Reading a nanobody interface on a head-tail connector protein

The target is a head-tail connector protein from Burkholderiaceae, or possibly one domain of it. The site is mostly helical, with loop residues at its edge, and mixes charged side chains with exposed hydrophobic ones.

Target sequence: MGRRWMTMPDLVSLVEAKFHLRIDDTFSDSDLAEKITQASDIVVDYVGTAASDGSTPASWDQTTVPPRAKTAVLLVLATLFASREGFDDPLSPGARSVLDRLRPVVFA

Starting nanobody: QVQLQESGGGLVQAGGSLRLSCAVSGITISILNLYWYRQAPGKQRELVAIIMRNGPTDYADSAKGRFTISRDNTKNTVYLQMDNLKPEDTAVYYCNAENLDDSYWGQGTQVTVSS

Here is the predicted structure of the unmutated complex.
Amino acid sequence: MGRRWMTMPDLVSLVEAKFHLRIDDTFSDSDLAEKITQASDIVVDYVGTAASDGSTPASWDQTTVPPRAKTAVLLVLATLFASREGFDDPLSPGARSVLDRLRPVVFA
Amino acid sequence: QVQLQESGGGLVQAGGSLRLSCAVSGITISILNLYWYRQAPGKQRELVAIIMRNGPTDYADSAKGRFTISRDNTKNTVYLQMDNLKPEDTAVYYCNAENLDDSYWGQGTQVTVSS
């Protein structure tokens, strides 16, 4: 939260994040809030400037985020939370697979 | 066409109860995750309650112990039972239904809790 880059809206509420991670206390709330922002940024960056559904990822919030993007945020968050001292790529193959439906078609 | 229509809002005194309904047409709710949100004047829309397609429920801290989300798949309807209402519960309440590809919203129902 103290970083200098432009702050993106969080795409998942703390309530939903704690539900996904099965956390029932408040001890991790500050860490989770930071990781929700990080996970949201990672997902928005991966999808790019325009999603295949016509929406603008940079403008998403908790109510406008496509369900696939929300699922990916939760997957990334789980990786970030589990790998506090690790170096696993938080954008797993599973998260990429979910998000690829939202990326514009690219002919290789 | 998928449509969500909330009803059951109104004016109630503090300590009272209301039951909100969200009638869904065009899609069966048994395959959807279901949510209630609310938006008070001048505030952002906030999540109040979740019921997942496989049954688990959860609530925002402000709603725990007072609100209950439920569904009736035979009536294709989602409910929010709100008990022990407080003036700070005053808001427009929205139902939301999602699967992996789509998100559907109702137009909202006003709940006003007087002191």

Residues are numbered sequentially along each chain, without an antibody numbering scheme. Structures and outcomes alike are computer predictions, and nothing is measured in a lab.

The nanobody's CDR1 and CDR2 loops face the target's Glu16 and Phe19, while CDR3 meets Pro67, Arg68 and Lys70. From the framework, Leu47 lies against target Val15, and Tyr37, Arg45 and Trp105 gather around target Thr63. Each mutant is made from, and compared with, the best design so far, called the working design. Substitutions are always in the nanobody.

The first mutant carries E98P and S103L in CDR3. Both original residues rest on target Pro67, and Glu98 also forms a salt bridge with target Lys70. It scores far below the working design, and no reliable bound arrangement emerges. Proline removes the charge and constrains the backbone, while leucine may crowd the interface; either could be responsible.

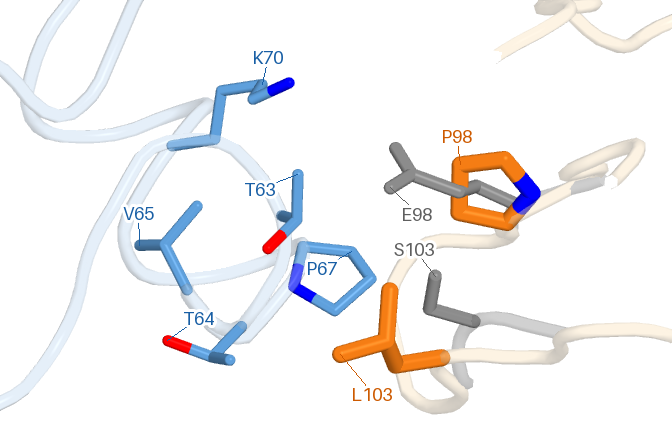
E98P and S103L near target Pro67 and Lys70, with old side chains gray, new ones orange and target residues blue. Each close-up shows one of several predicted models, with close polar atoms joined by dashes; the text counts only contacts that most of the models share.

Next come I50L and D101R. In CDR2, Ile50 lies against the target's Glu16, and in CDR3, Asp101 pairs with its Arg68. The substitutions are predicted to diminish binding, and the placement of the nanobody becomes uncertain. Turning an attraction to Arg68 into a repulsion is a plausible cause, although leucine's different branching may matter too.

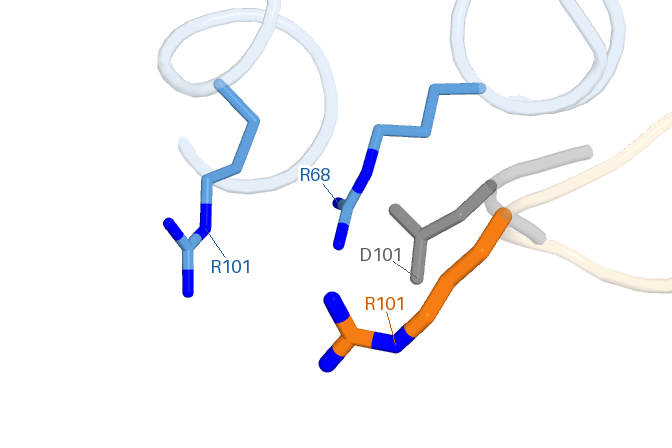
D101R with target Arg68 and Arg101.

P56V and L100N alter a CDR2 proline that touches target Phe19 and a CDR3 leucine that leans on target Arg68, with which it shares a backbone-to-backbone hydrogen bond. This mutant scores below the working design and gives no trustworthy complex. Polar asparagine may be a poor partner for the arginine's hydrocarbon stem, but valine's share is unknown.

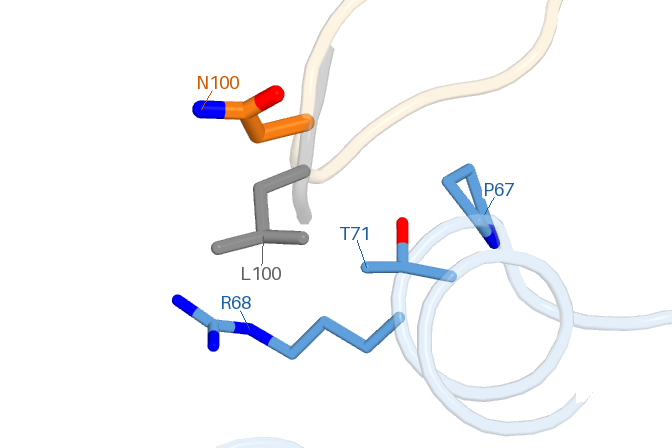
L100N beside target Pro67, Arg68 and Thr71.

Y35D replaces the CDR1 tyrosine that hydrogen-bonds to target Glu16, and T57E replaces a CDR2 threonine that only grazes target Phe19. The prediction is greatly diminished binding, with no dependable docking. Aspartate is probably too short to supply the tyrosine's bond, and it brings negative charge toward an acidic residue.

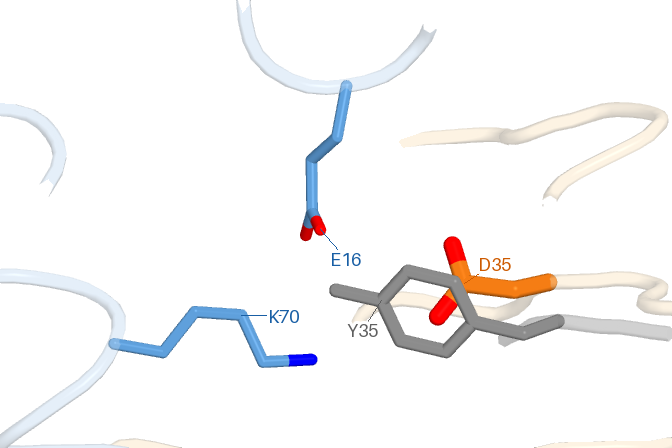
Y35D with target Glu16 and Lys70.

P56G and D58A trim Pro56 and Asp58, two CDR2 residues in contact with target Phe19. The mutant scores above its parent and becomes the working design. Ala58 still sits against the ring, whereas Gly56 hardly reaches it. A methyl group may suit that hydrophobic surface better than a carboxylate, and glycine may let the loop relax, but the two effects cannot be separated.

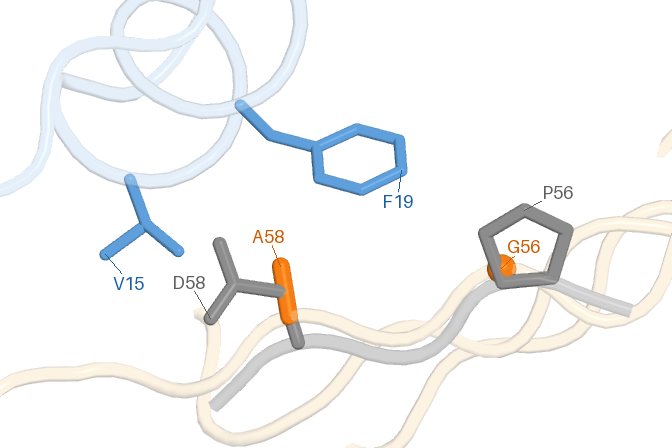
P56G and D58A near target Val15 and Phe19.

G56W puts a large ring where glycine skims target Phe19, and S103V changes the serine on target Pro67. The result falls far below the working design. Trp56 does meet Phe19 and Val103 keeps the proline contact, but the nanobody's Tyr35 loses its hydrogen bond to Glu16. Added bulk may shift the binder, gaining contact in one place at a cost in another.

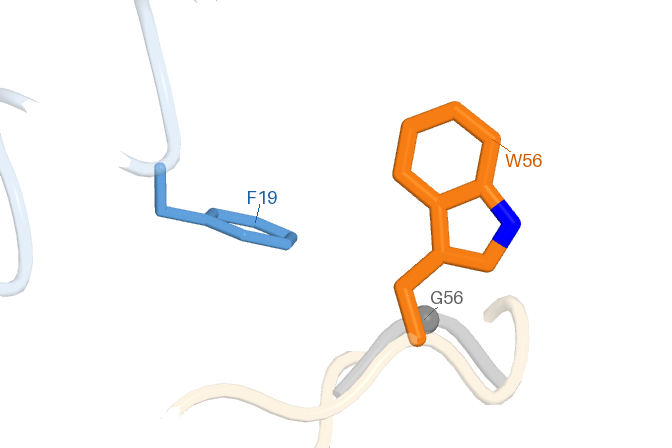
G56W beside target Phe19.

Y59D changes a CDR2 tyrosine that just brushes target Val15, while E98D shortens the glutamate touching target Pro67 and Lys70. Together they diminish predicted binding. Both aspartates keep their predecessors' contacts, including the salt bridge, yet the bond from Tyr35 to Glu16 again disappears. Perhaps the shorter acid reaches Lys70 only by pulling the interface out of line, or Tyr59 helps support its loop.

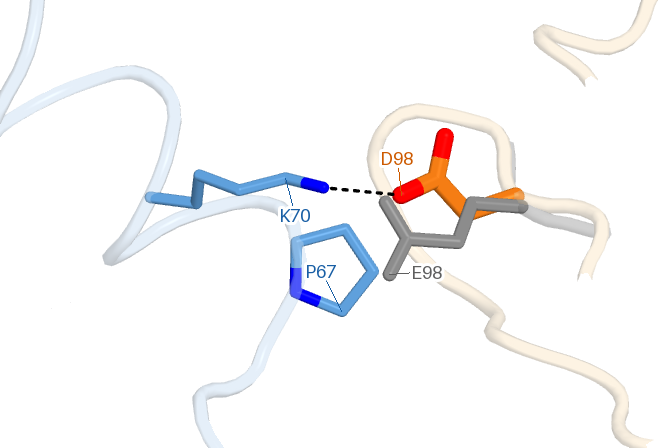
E98D with target Pro67 and Lys70.

Another mutant combines A58Y, at the alanine against target Phe19, with N99D, at a CDR3 asparagine on the fringe of target Pro67. It scores well below the working design, and its position on the target is unresolved. Tyrosine may not fit the space alanine occupies, or the extra charge may unsettle CDR3.

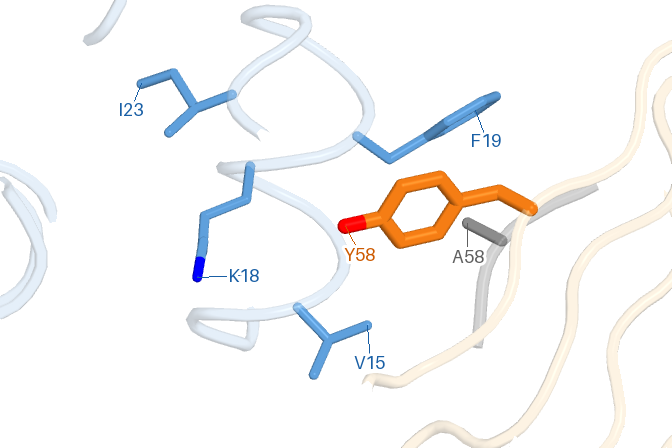
A58Y among target Val15, Lys18, Phe19 and Ile23.

L100F and D101L change both of target Arg68's partners, the leucine with the backbone hydrogen bond and the aspartate with the salt bridge. Binding is predicted to diminish sharply. Phe100 spreads over target Arg68, Thr71 and Val98, and Tyr35 gains packing on Glu16. However, the backbone bond and salt bridge are gone, Leu101 scarcely meets the target, and Glu98 leaves Pro67. Broader hydrophobic contact apparently cannot replace those specific interactions.

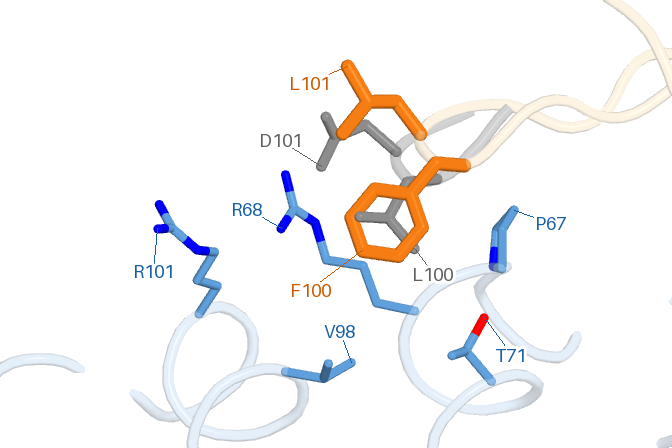
L100F and D101L near target Pro67, Arg68, Thr71 and Val98.

A58T and N99L revisit the alanine on target Phe19 and the asparagine at the edge of target Pro67. This pair lands far below the working design, without a credible binding geometry. Position 58 may have little room for branching, or Asn99 may help shape CDR3. Since both mutants that alter Asn99 also enlarge Ala58, the explanations remain entangled.

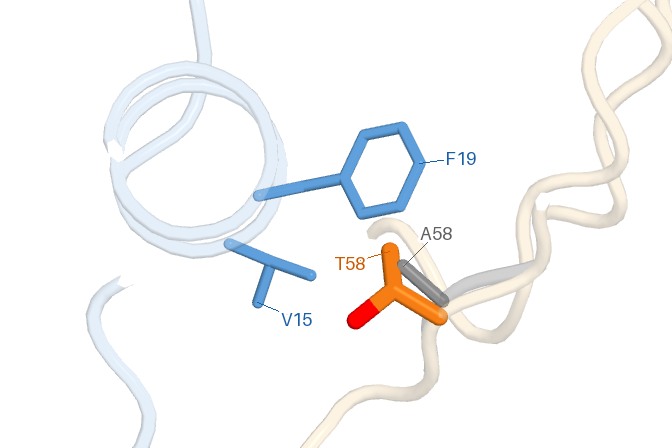
A58T beside target Val15 and Phe19.

G56W returns at the glycine near target Phe19, now with E98L at the glutamate that contacts target Pro67 and pairs with Lys70. The mutant scores below the working design. Trp56 lies on Phe19, and Leu98 touches both Pro67 and Lys70 but cannot make a salt bridge. The missing charge is a likely cost, though tryptophan may contribute, as both mutants containing it lose ground.

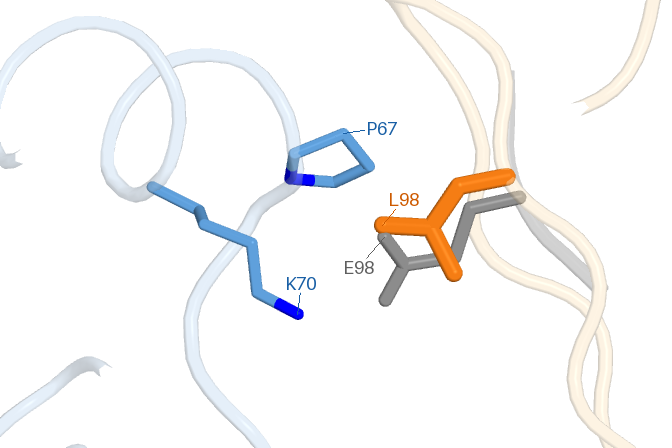
E98L with target Pro67 and Lys70.

I50V shortens the isoleucine against target Glu16, and L100G strips the side chain from the leucine on target Arg68. Predicted binding is much diminished, and no convincing complex forms. Both substitutions remove packing surface. Glycine can still make a backbone hydrogen bond, but its flexibility may make that geometry harder to hold.

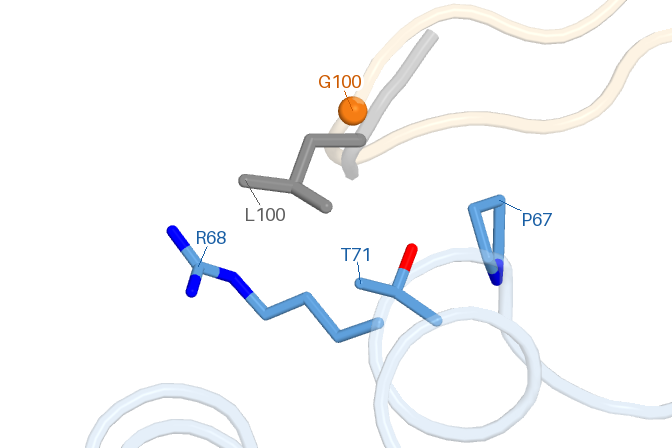
L100G near target Pro67, Arg68 and Thr71.

A58D restores the original aspartate in place of the alanine on target Phe19, and S103N enlarges the serine on target Pro67. The score drops far below that of the working design, and the docking is uncertain. Charge beside the ring may be unfavorable, but the starting design accommodates Asp58, so Asn103 or the combination with Gly56 may also matter.

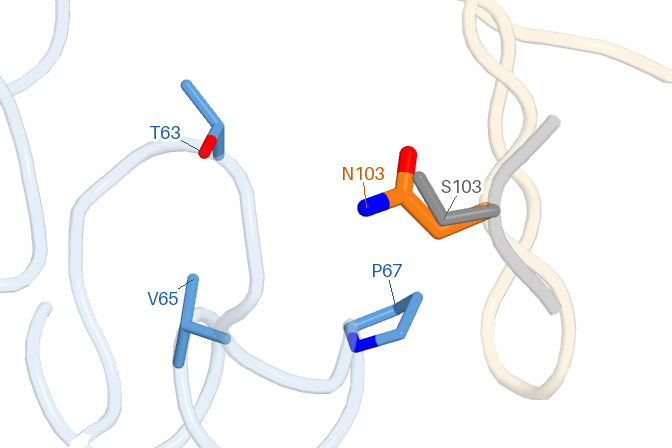
S103N beside target Thr63, Val65 and Pro67.

Y35K and D101Y replace the nanobody's hydrogen-bond donor to target Glu16 and its salt-bridge partner for target Arg68. They are predicted to diminish binding greatly, leaving no reliable placement. Lysine could in principle pair with Glu16, but it lacks the rigid ring and may be repelled by target Lys70. Tyrosine at 101 also forfeits the charge pair.

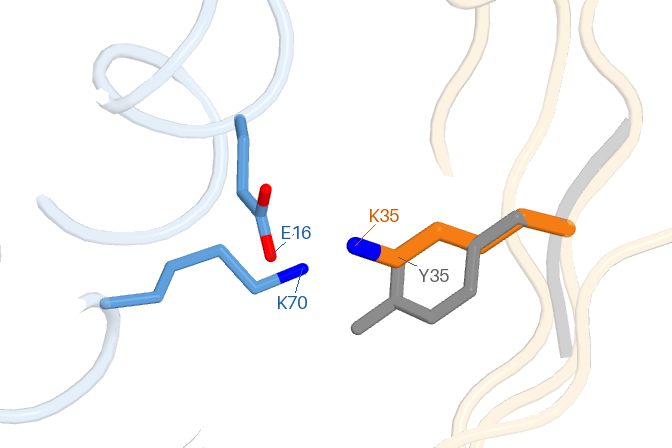
Y35K laid onto the working design's pose, with target Glu16 and Lys70.

M52R and N54D both lie in CDR2, where Met52 rests on target Phe19 and Asn54 makes no consistent target contact. The pair is predicted to boost binding and is carried forward as the working design. Arg52 keeps the Phe19 contact and Asp54 stays clear of the target, while Ile50 now also packs against Phe19 and Tyr35 against Glu16. Arginine can lie favorably along an aromatic ring, and aspartate might steady the loop, but neither is tested alone.

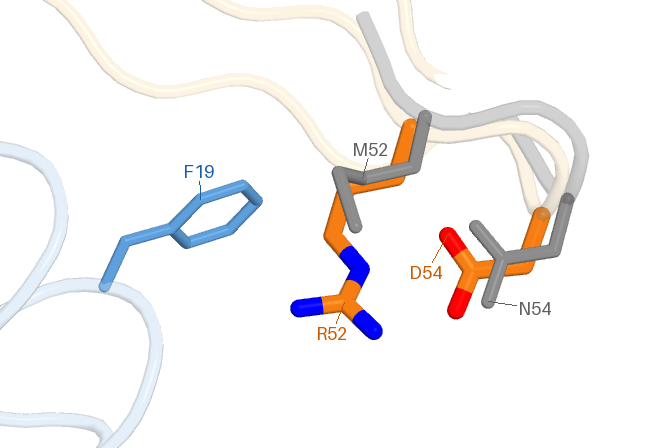
M52R and N54D near target Phe19.

L100Y and S103N change the leucine, which now touches target Thr71 as well as Arg68, and the serine on target Pro67. This mutant scores below the working design. Asn103 stays on Pro67, and Tyr100 contacts target Arg68 and Val98, but the backbone hydrogen bond is lost and the nanobody's Glu98 comes close to the like-charged target Glu16. As with phenylalanine, a ring at 100 may displace CDR3.

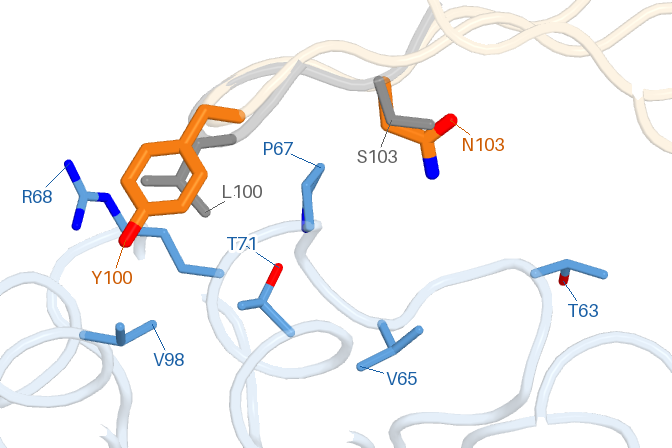
L100Y and S103N near target Pro67, Arg68, Thr71 and Val98.

The best design overall carries M52R, N54D, P56G and D58A, all in CDR2. It scores far above the starting nanobody, although its predicted interface is only moderately confident.

Final sequence: QVQLQESGGGLVQAGGSLRLSCAVSGITISILNLYWYRQAPGKQRELVAIIRRDGGTAYADSAKGRFTISRDNTKNTVYLQMDNLKPEDTAVYYCNAENLDDSYWGQGTQVTVSS

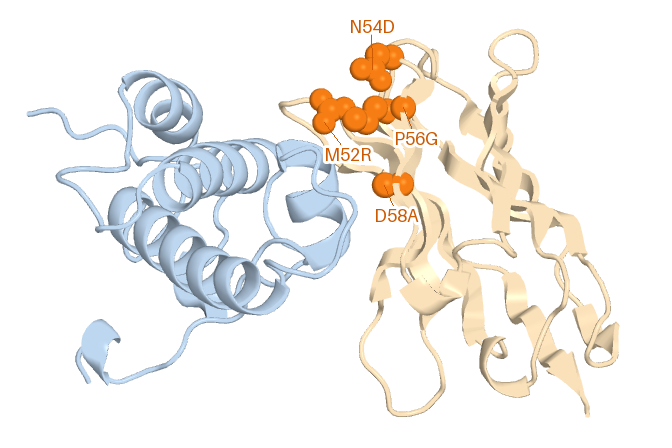
The final complex, with the target pale blue, the nanobody pale orange and side chains that differ from the start as orange spheres.

Because the substitutions come in pairs, preferences at single positions are inferences. The predictions favor a binder that keeps its polar anchors: Tyr35, which in the final design hydrogen-bonds to target Glu16 and Lys70, and the acids Glu98 and Asp101, paired with target Lys70 and Arg68. At 100 they favor leucine, which packs on Arg68 and Thr71 while preserving the backbone bond, and at 103 a small serine against Pro67. Around target Phe19 they favor Ile50, Arg52 and a compact Ala58, with Asp54 and Gly56 in the loop. The framework contacts with target Val15 and Thr63 are retained but untested. The changes to avoid are added bulk at 56, 58 or 103, aromatic rings at 100, and loss of the tyrosine or either salt bridge, since extra hydrophobic contact does not make up for lost polar bonds in these predictions.